The target was a phosphotransferase system EIIB component type 2/3 domain-containing protein from Bacillota, possibly a single domain of it, and the binder was a 124-residue nanobody. All structures and outcomes here are a structural model's predictions, plausible but untested by experiment.

Target sequence: MKKQYFIFVCCGAGKLTSYMAAEGLKSGLKERGWDVKKQIKIEHGLINDVPRYSDKIDILVSSTNYTRKHAFPVVNGIAFVMQNEEDEIKCIDEVEAYLKEIIEKENS

Starting nanobody: QVKLEESGGGSVQTGGSLRLTCAASGRTFSLYDMGWFRQAPGKEREFVSGINWNGGVTGYADSVKGRFTISRDNAKNTVDLQMNSLKPEDTAIYYCAAGTFSRRSKLEERYQYWGQGTQVTVSS

Predicted starting complex, target first:
């Protein structure tokens, strides 16, 4: 099995909103056939926690701007905070596209 | 860039079966989710069935559940739609599409590449 992919989910406001966004992303990826227990690890926290995980993060999902130097893609997660279903679907689409891109590069 | 070509359409009587095949060309076919749509005369094009990139998740319009089965073969770059127990209301042009499949959003705008369609006609 290839490595477990690490997604960190953060919001600027608080741990409850980042938790809710992480749960929404987890549910959306599971619905699309991803194994969110073994294949994908999803953690949540505050934007100030991001530097602690910087070398492990494959994808950052953030509802606020992340302006520090980074090597991982950043997806805007505001849709999970605003509870807009159409925009949540687009966010999950974007995360999934990055996951597929990472997998394609690993297989080449 | 993905190019799609449908085949397997034709005429059958009510209760009959047809198997549609969508042949894809393109290096990244295995990264696309796939869908089947259909358009009957005078109606809007509607979702029929979808399958995710690795084949693990499928979905069906209520009108075809239990009668149609979608499958894909990434080694052959094909997606199939097995259509059983056909009814006159299944008469339509059937289109294969490549894009992003979600059970929660079946909008055709989520699909970037489309075939030219194949006619399916079901007579009583």
């Amino acid at each position: 099995m290839k490595k477990q992919y690490f997604i960190f989910v953060c919001c600027g406001a608080g741990k409850l909103t980042s938790y809710m966004a992480a749960e929404g992303l987890k549910s959306g990826l599971k619905e699309r056939g991803w194994d969110v227990k073994k294949q994908i690890k999803i953690e949540h926290g505050l934007i100030n926690d991001v530097p602690r995980y910087s070398d492990k993060i494959d994808i950052l999902v953030s509802s606020t701007n992340y302006t520090r130097k980074h090597a991982f893609p950043v997806v805007n997660g505001i849709a999970f905070v605003m509870q807009n279903e159409e925009d949540e679907i687009k966010c999950i689409d974007e995360v999934e596209a990055y996951l597929k891109e990472i997998i394609e590069k690993e297989n080449s | 860039q993905v190019k799609l070509e449908e085949s397997g359409g034709g005429s059958v009587q009510t209760g009959g079966s047809l198997r549609l095949t969508c042949a894809a060309s393109g290096r990244t076919f295995s990264l696309y989710d796939m869908g089947w749509f259909r358009q009957a005369p005078g109606k809007e094009r509607e979702f029929v069935s979808g399958i995710n990139w690795n084949g693990g998740v499928t979905g069906y319009a209520d009108s075809v559940k239990g009668r149609f089965t979608i499958s894909r073969d990434n080694a052959k770059n094909t997606v199939d739609l097995q259509m059983n127990s056909l009814k006159p209301e299944d008469t339509a042009i059937y289109y294969c599409a490549a894009g992003t499949f979600s059970r929660r959003s079946k909008l055709e705008e989520r699909y970037q590449y489309w075939g030219q369609g194949t006619q399916v006609t079901v007579s009583s």

Residues are numbered sequentially along each chain, not by an antibody scheme. The nanobody sat against a largely helical, highly charged surface. In CDR1, Thr28 and Leu31 rested on target Glu104, Leu31 also met target Lys100 through packing and a backbone hydrogen bond, and Asp33 formed a salt bridge with that lysine. In CDR2, Asn52 and Val57 touched target Arg32, while Trp53 lay against target Trp34 and Lys100. In CDR3, Arg104 and Arg110 paired with target Glu31 and Asp93, respectively, and Ser105 touched target Ile89.

Each step made one or more replacements in the template, the best design up to that point, and was judged against it.

## Step 1: Asn52Asp

Asn52Asp in CDR2 gave a large predicted loss. The asparagine had hydrogen-bonded to the backbone of target Arg32, whereas the variant could not be placed reliably. Aspartate has a similar shape but lacks the amide hydrogens, so a donor to the backbone carbonyl was probably what went missing.

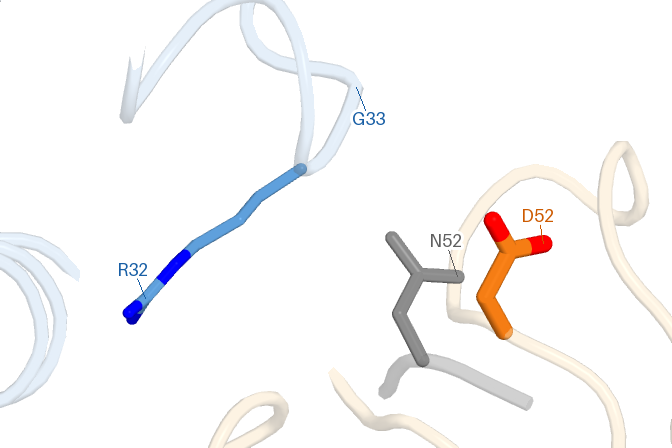
Asn52Asp beside target Arg32 and Gly33, with the old side chain gray, the new one orange and target residues blue. Dashes in these pictures mark polar contacts in a single prediction; the text follows the consensus of the predictions, so the two can differ.

## Step 2: Asp33Asn

The CDR1 replacement Asp33Asn was expected to hurt badly, and it left the binding mode uncertain. Asp33 had paired with target Lys100 while lying near the like-charged target Glu96. Neutralizing it would remove both attraction and repulsion, and the result suggested that the salt bridge mattered more.

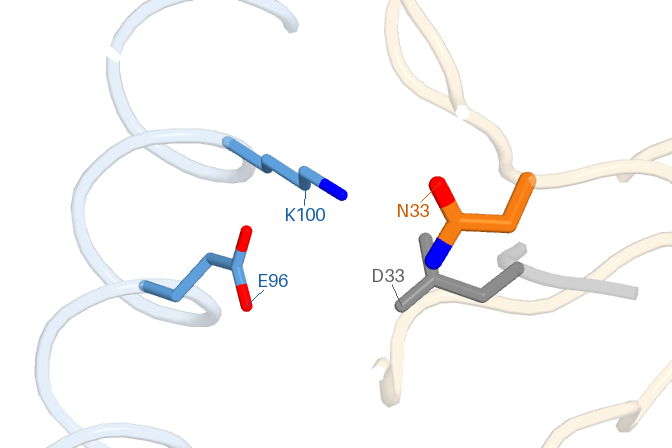
Asp33Asn with target Glu96 and Lys100.

## Step 3: Arg110Tyr

A large predicted loss followed Arg110Tyr in CDR3. The arginine had formed a salt bridge with target Asp93, despite the nearby positive charge of target Arg32. Tyrosine can donate a hydrogen bond but offers no opposite charge to the aspartate, which may explain why no dependable complex emerged.

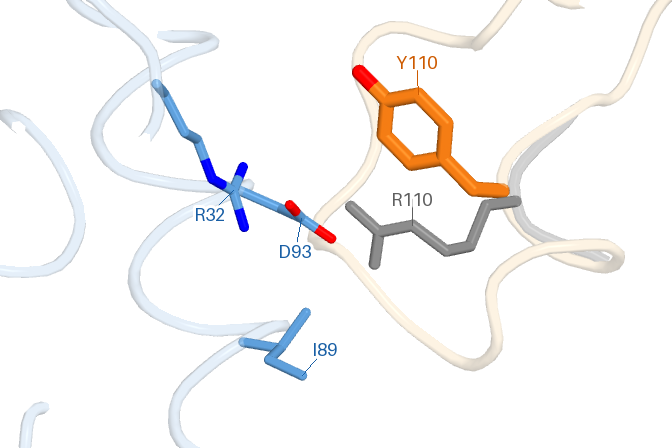
Arg110Tyr, laid onto the template's pose, near target Arg32, Ile89 and Asp93.

## Step 4: Arg104Asn

Arg104Asn, also in CDR3, was expected to hurt severely. Arg104 had both lain against target Glu31 and paired with its charge. The short, neutral asparagine presumably supplied neither the reach nor the attraction, and the nanobody's position became unclear.

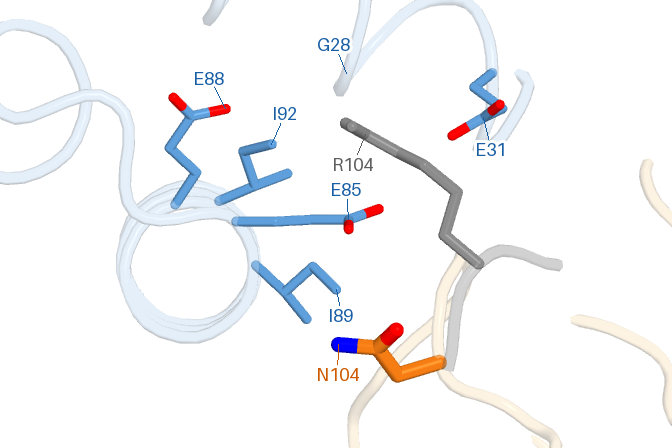
Arg104Asn, superposed on the template's pose, with target residues including Glu31, Glu85 and Ile89.

## Step 5: Val57Ala

Trimming CDR2 with Val57Ala brought a predicted loss. Valine had rested on target Arg32, and the alanine variant had no trustworthy placement. The two deleted methyl groups may have provided useful nonpolar contact with that residue.

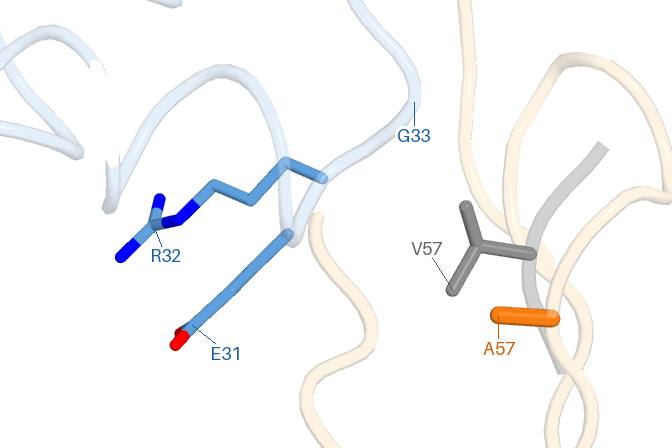
Val57Ala next to target Glu31, Arg32 and Gly33.

## Step 6: Trp53Phe

Trp53Phe in CDR2 gave a predicted gain. Phenylalanine kept the tryptophan's packing against target Trp34 and Lys100, and the neighbouring binder Asn54 acquired a hydrogen bond to the backbone of target Gly33. A smaller ring may have let the loop settle closer while still covering the indole and the lysine's hydrocarbon stem. This design became the template.

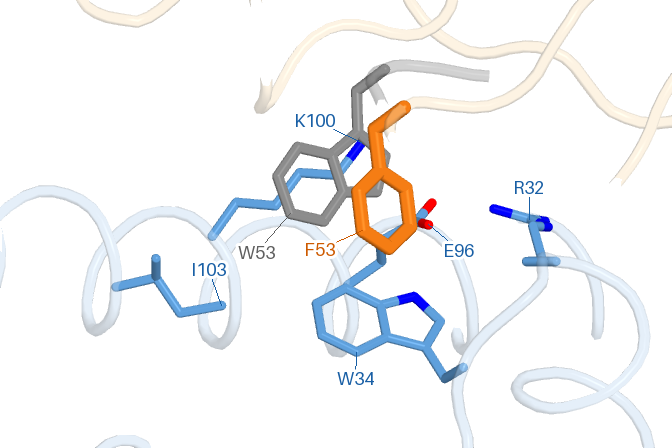
Trp53Phe among target Arg32, Trp34, Glu96, Lys100 and Ile103.

## Step 7: Tyr32Arg, Thr100Gln and Gln112Asp

Tyr32Arg in CDR1, together with Thr100Gln and Gln112Asp in CDR3, was expected to help. Binder Thr100 had only grazed target Arg32, Asp93 and Glu96. The longer glutamine lay against Asp93 and hydrogen-bonded to its backbone and to Glu96, as suits an amide facing oxygen acceptors.

Binder positions 32 and 112 had no persistent target contact before or after. Glutamine offered the most visible explanation, but this step could not apportion the credit. All three replacements were carried forward.

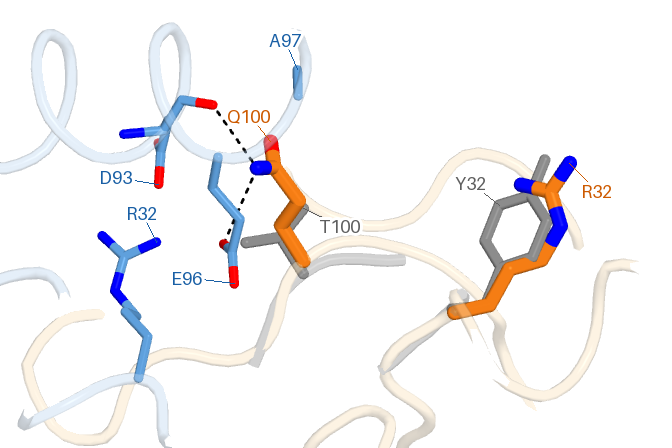
Thr100Gln and Tyr32Arg with target Arg32, Asp93, Glu96 and Ala97.

## Step 8: Arg27Tyr, Val57Ile and Arg104His

Combining Arg27Tyr in CDR1, Val57Ile in CDR2 and Arg104His in CDR3 produced a predicted loss. Position 27 gave up a faint contact with target Ser108. Val57, by now only brushing target Glu31, Arg32 and Gly33, became an isoleucine that packed against Gly33.

Arg104 formed salt bridges with both target Glu31 and Glu85 in this template, while histidine made just a hydrogen bond to Glu31. The missing charge pairs were a plausible cause, though not an isolated one. None of the three was kept.

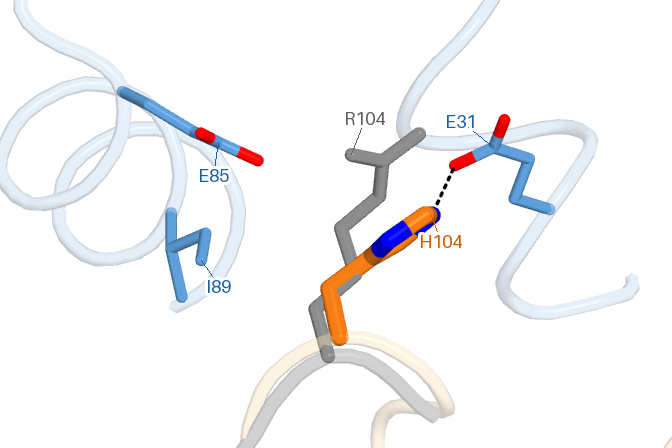
Arg104His near target Glu31, Glu85 and Ile89.

## Step 9: Arg110Met

Arg110Met in CDR3 was expected to hurt greatly. Methionine is long and flexible like arginine, but cannot form the salt bridge to target Asp93, and the complex was no longer well defined. Taken with the tyrosine result, this pointed to a need for charge rather than bulk.

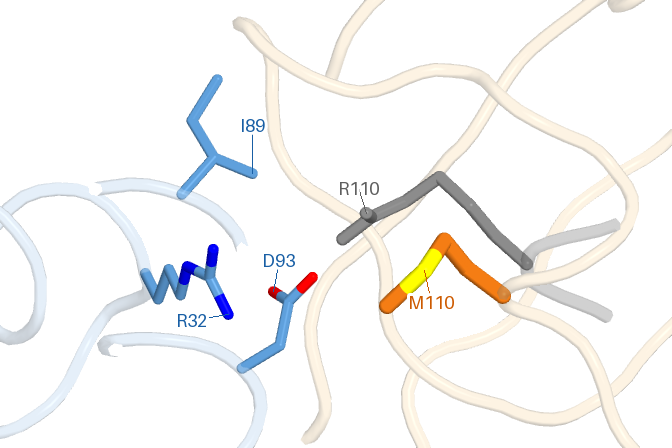
Arg110Met alongside target Arg32, Ile89 and Asp93.

## Step 10: Gln100Ser

Shortening binder residue 100 through Gln100Ser caused a large predicted loss. The glutamine's hydrogen bonds to target Asp93 and Glu96 disappeared, and serine made no lasting contact in their place. Like the original threonine, it was probably too short to engage them well. This supported a role for glutamine in the gain at step 7.

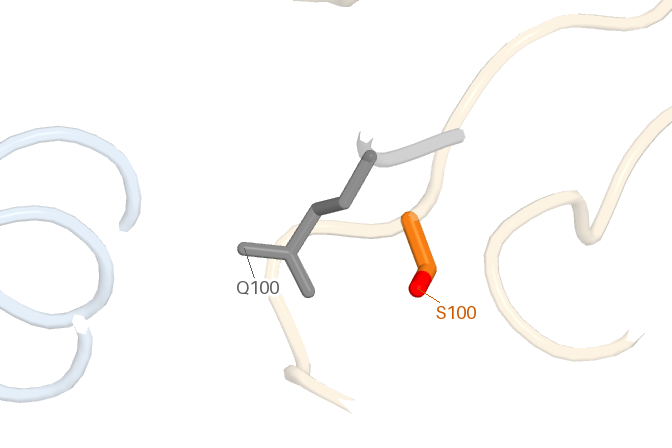
Gln100Ser, with the template binder laid onto the new pose and no target residue close enough to draw.

## Step 11: Arg32Phe

For Arg32Phe in the binder's CDR1, the outcome was a large predicted loss, with no reliable docking arrangement. This arginine had no stable target contact, so the contacts did not explain the result. Earlier templates had tolerated tyrosine here, which argued against a simple ban on rings. An indirect effect involving the newer CDR3 residues was possible.

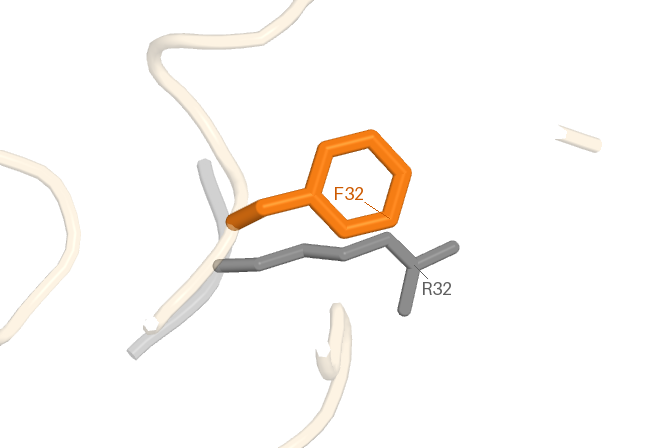
Binder Arg32Phe, with no target residue near enough to be shown.

## Step 12: Phe53Glu

Phe53Glu in CDR2 was expected to hurt substantially. The ring had packed on target Trp34 and Lys100, and without it the model found no convincing placement. Although glutamate could in principle pair with the lysine, it would remove a broad nonpolar surface and bring negative charge near target Glu96.

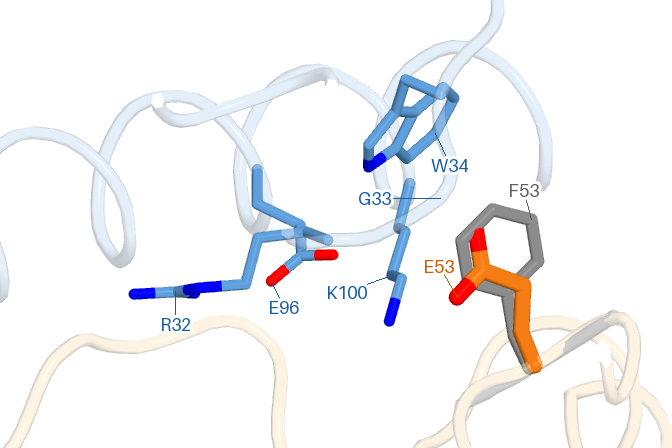
Phe53Glu, overlaid on the template's pose, with target Trp34, Glu96 and Lys100 among the residues drawn.

## Step 13: Phe101Trp

Enlarging the CDR3 ring with Phe101Trp led to a large predicted loss. Phenylalanine had made only slight contact with target Arg32, and tryptophan made none consistently. So small a change in contacts hardly accounted for the outcome. The bigger ring may instead have disturbed the loop's shape.

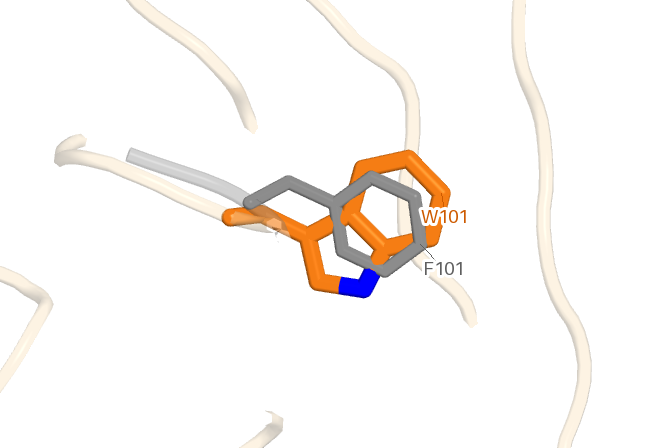
Phe101Trp, with no target residue within drawing distance.

## Step 14: Arg104Phe

Arg104Phe in CDR3 registered as a predicted loss. Phenylalanine still lay against target Glu31, but the salt bridges to Glu31 and Glu85 were gone. Packing alone apparently could not make up for a positive charge between the two acids.

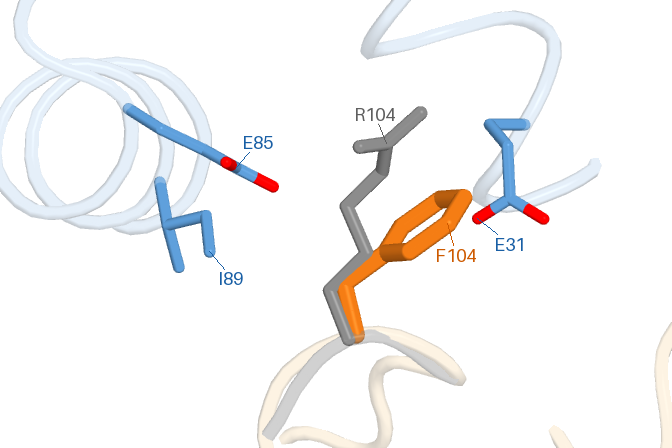
Arg104Phe with target Glu31, Glu85 and Ile89.

## Step 15: Thr28Ser

The CDR1 replacement Thr28Ser was expected to help. Threonine had simply rested on target Glu104, whereas serine kept that contact and added a hydrogen bond. Without the methyl group, the hydroxyl may have turned more easily toward the glutamate. Ser28 joined the template.

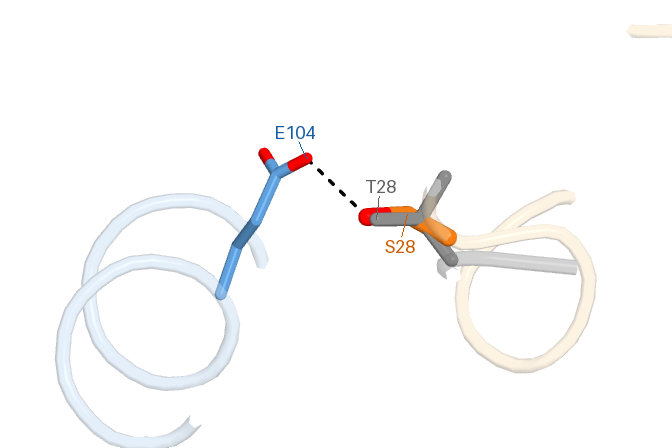
Thr28Ser beside target Glu104.

## Step 16: Arg104Val

With Arg104Val in CDR3 came a predicted loss. Valine packed on target Ile89, a reasonable hydrophobic match, but forfeited the salt bridges to target Glu31 and Glu85. Binder Ser102 also lost its contact with target Arg32. The new packing seemed insufficient compensation, consistent with the other substitutes for this arginine.

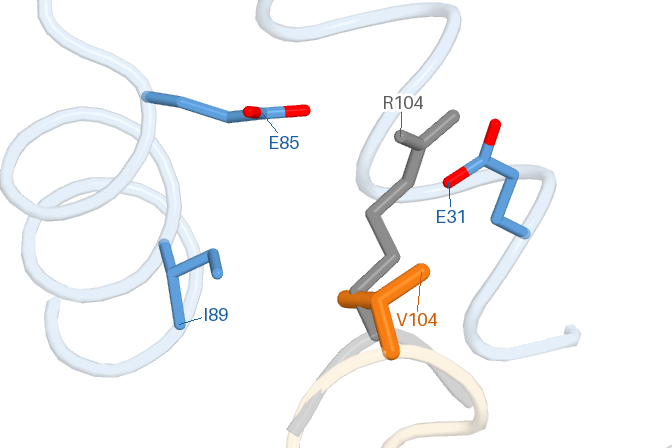
Arg104Val near target Glu31, Glu85 and Ile89.

## Step 17: Phe101Tyr

Phe101Tyr in CDR3 was expected to hurt heavily, leaving the nanobody's placement unresolved. The phenylalanine's glancing contact with target Arg32 again explained little. Tyrosine and tryptophan both add bulk and a polar group, so this position may need a snug, nonpolar ring to support the loop.

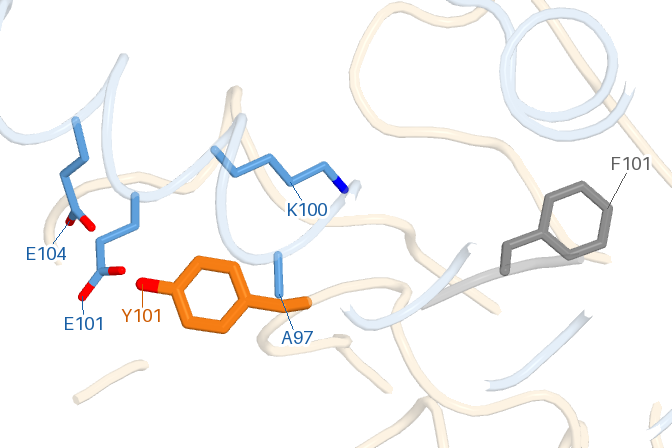
Phe101Tyr, set onto the template's pose, with target Ala97, Lys100, Glu101 and Glu104.

## Step 18: Phe53Ile

Phe53Ile in CDR2 resulted in a large predicted loss and no credible complex. Isoleucine preserved hydrophobicity but not the flat face that had met target Trp34 and Lys100. Since tryptophan and phenylalanine both packed there while glutamate and isoleucine fared poorly, aromatic shape appeared important.

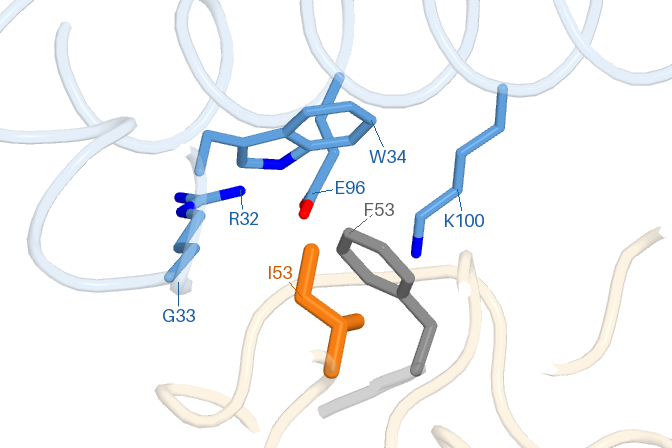
Phe53Ile among target Arg32, Gly33, Trp34, Glu96 and Lys100.

## Step 19: Ser102Glu, Arg104Asn and Arg110Asp

The CDR3 replacements Ser102Glu, Arg104Asn and Arg110Asp together gave a large predicted loss. Ser102 had touched target Arg32, and the two binder arginines had paired with target Glu31, Glu85 and Asp93. The variant could not be positioned with confidence. Making this loop much more negative opposite those acids probably outweighed any attraction to target Arg32, although the individual effects could not be separated.

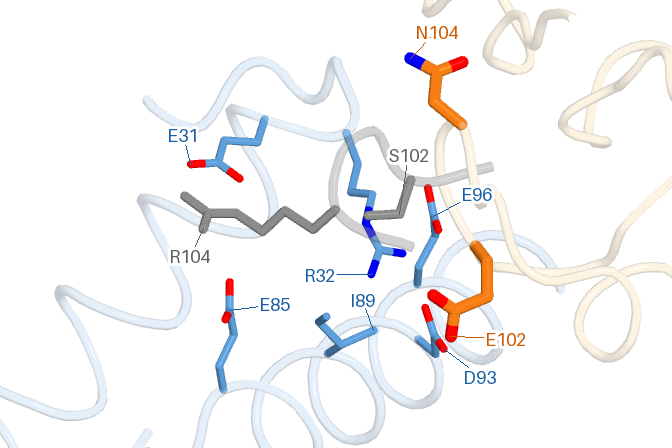
Arg104Asn and Ser102Glu, laid onto the template's pose, with target residues including Glu31, Arg32, Glu85 and Asp93.

## The resulting design

The best design was the template from step 15, carrying Thr28Ser, Tyr32Arg, Trp53Phe, Thr100Gln and Gln112Asp. It represented a large predicted gain over the starting nanobody, and its interface was modelled with confidence.

Final nanobody: QVKLEESGGGSVQTGGSLRLTCAASGRSFSLRDMGWFRQAPGKEREFVSGINFNGGVTGYADSVKGRFTISRDNAKNTVDLQMNSLKPEDTAIYYCAAGQFSRRSKLEERYDYWGQGTQVTVSS

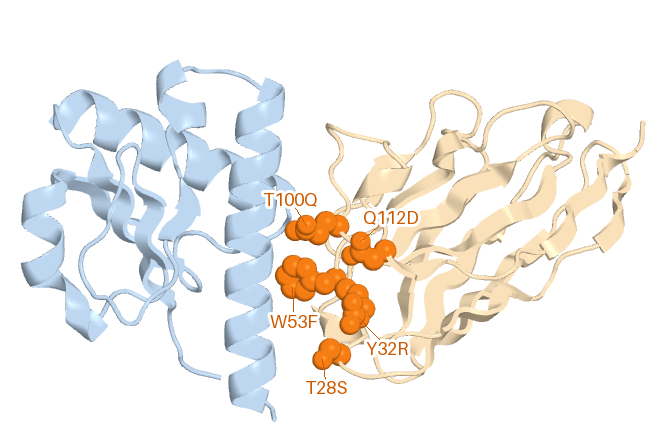
The whole final complex, with the target pale blue, the binder pale orange and side chains that differ from the start as orange spheres.

## What the target wants from a binder

The predictions favored three charge pairings: binder Arg104 with target Glu31 and Glu85, binder Arg110 with target Asp93, and binder Asp33 with target Lys100. The last two were worth keeping even with a like charge nearby.

Around these, they favored an aromatic ring at binder position 53, preferably phenylalanine, against target Trp34 and Lys100. They also favored polar groups of the right reach: Asn52 for the backbone of target Arg32, Gln100 for target Asp93 and Glu96, and Ser28 for target Glu104. Binder Leu31 and Ser102 added packing, though neither was varied alone.

The changes to avoid, according to the model, were neutralizing the salt bridges, making CDR3 acidic opposite the target's acids, putting a carboxylate at binder position 52, removing the ring at 53, and shortening the side chains at 57 or 100. Binder Arg32 and Phe101 were also best retained despite little or no target contact, possibly because they support the loops that form the interface.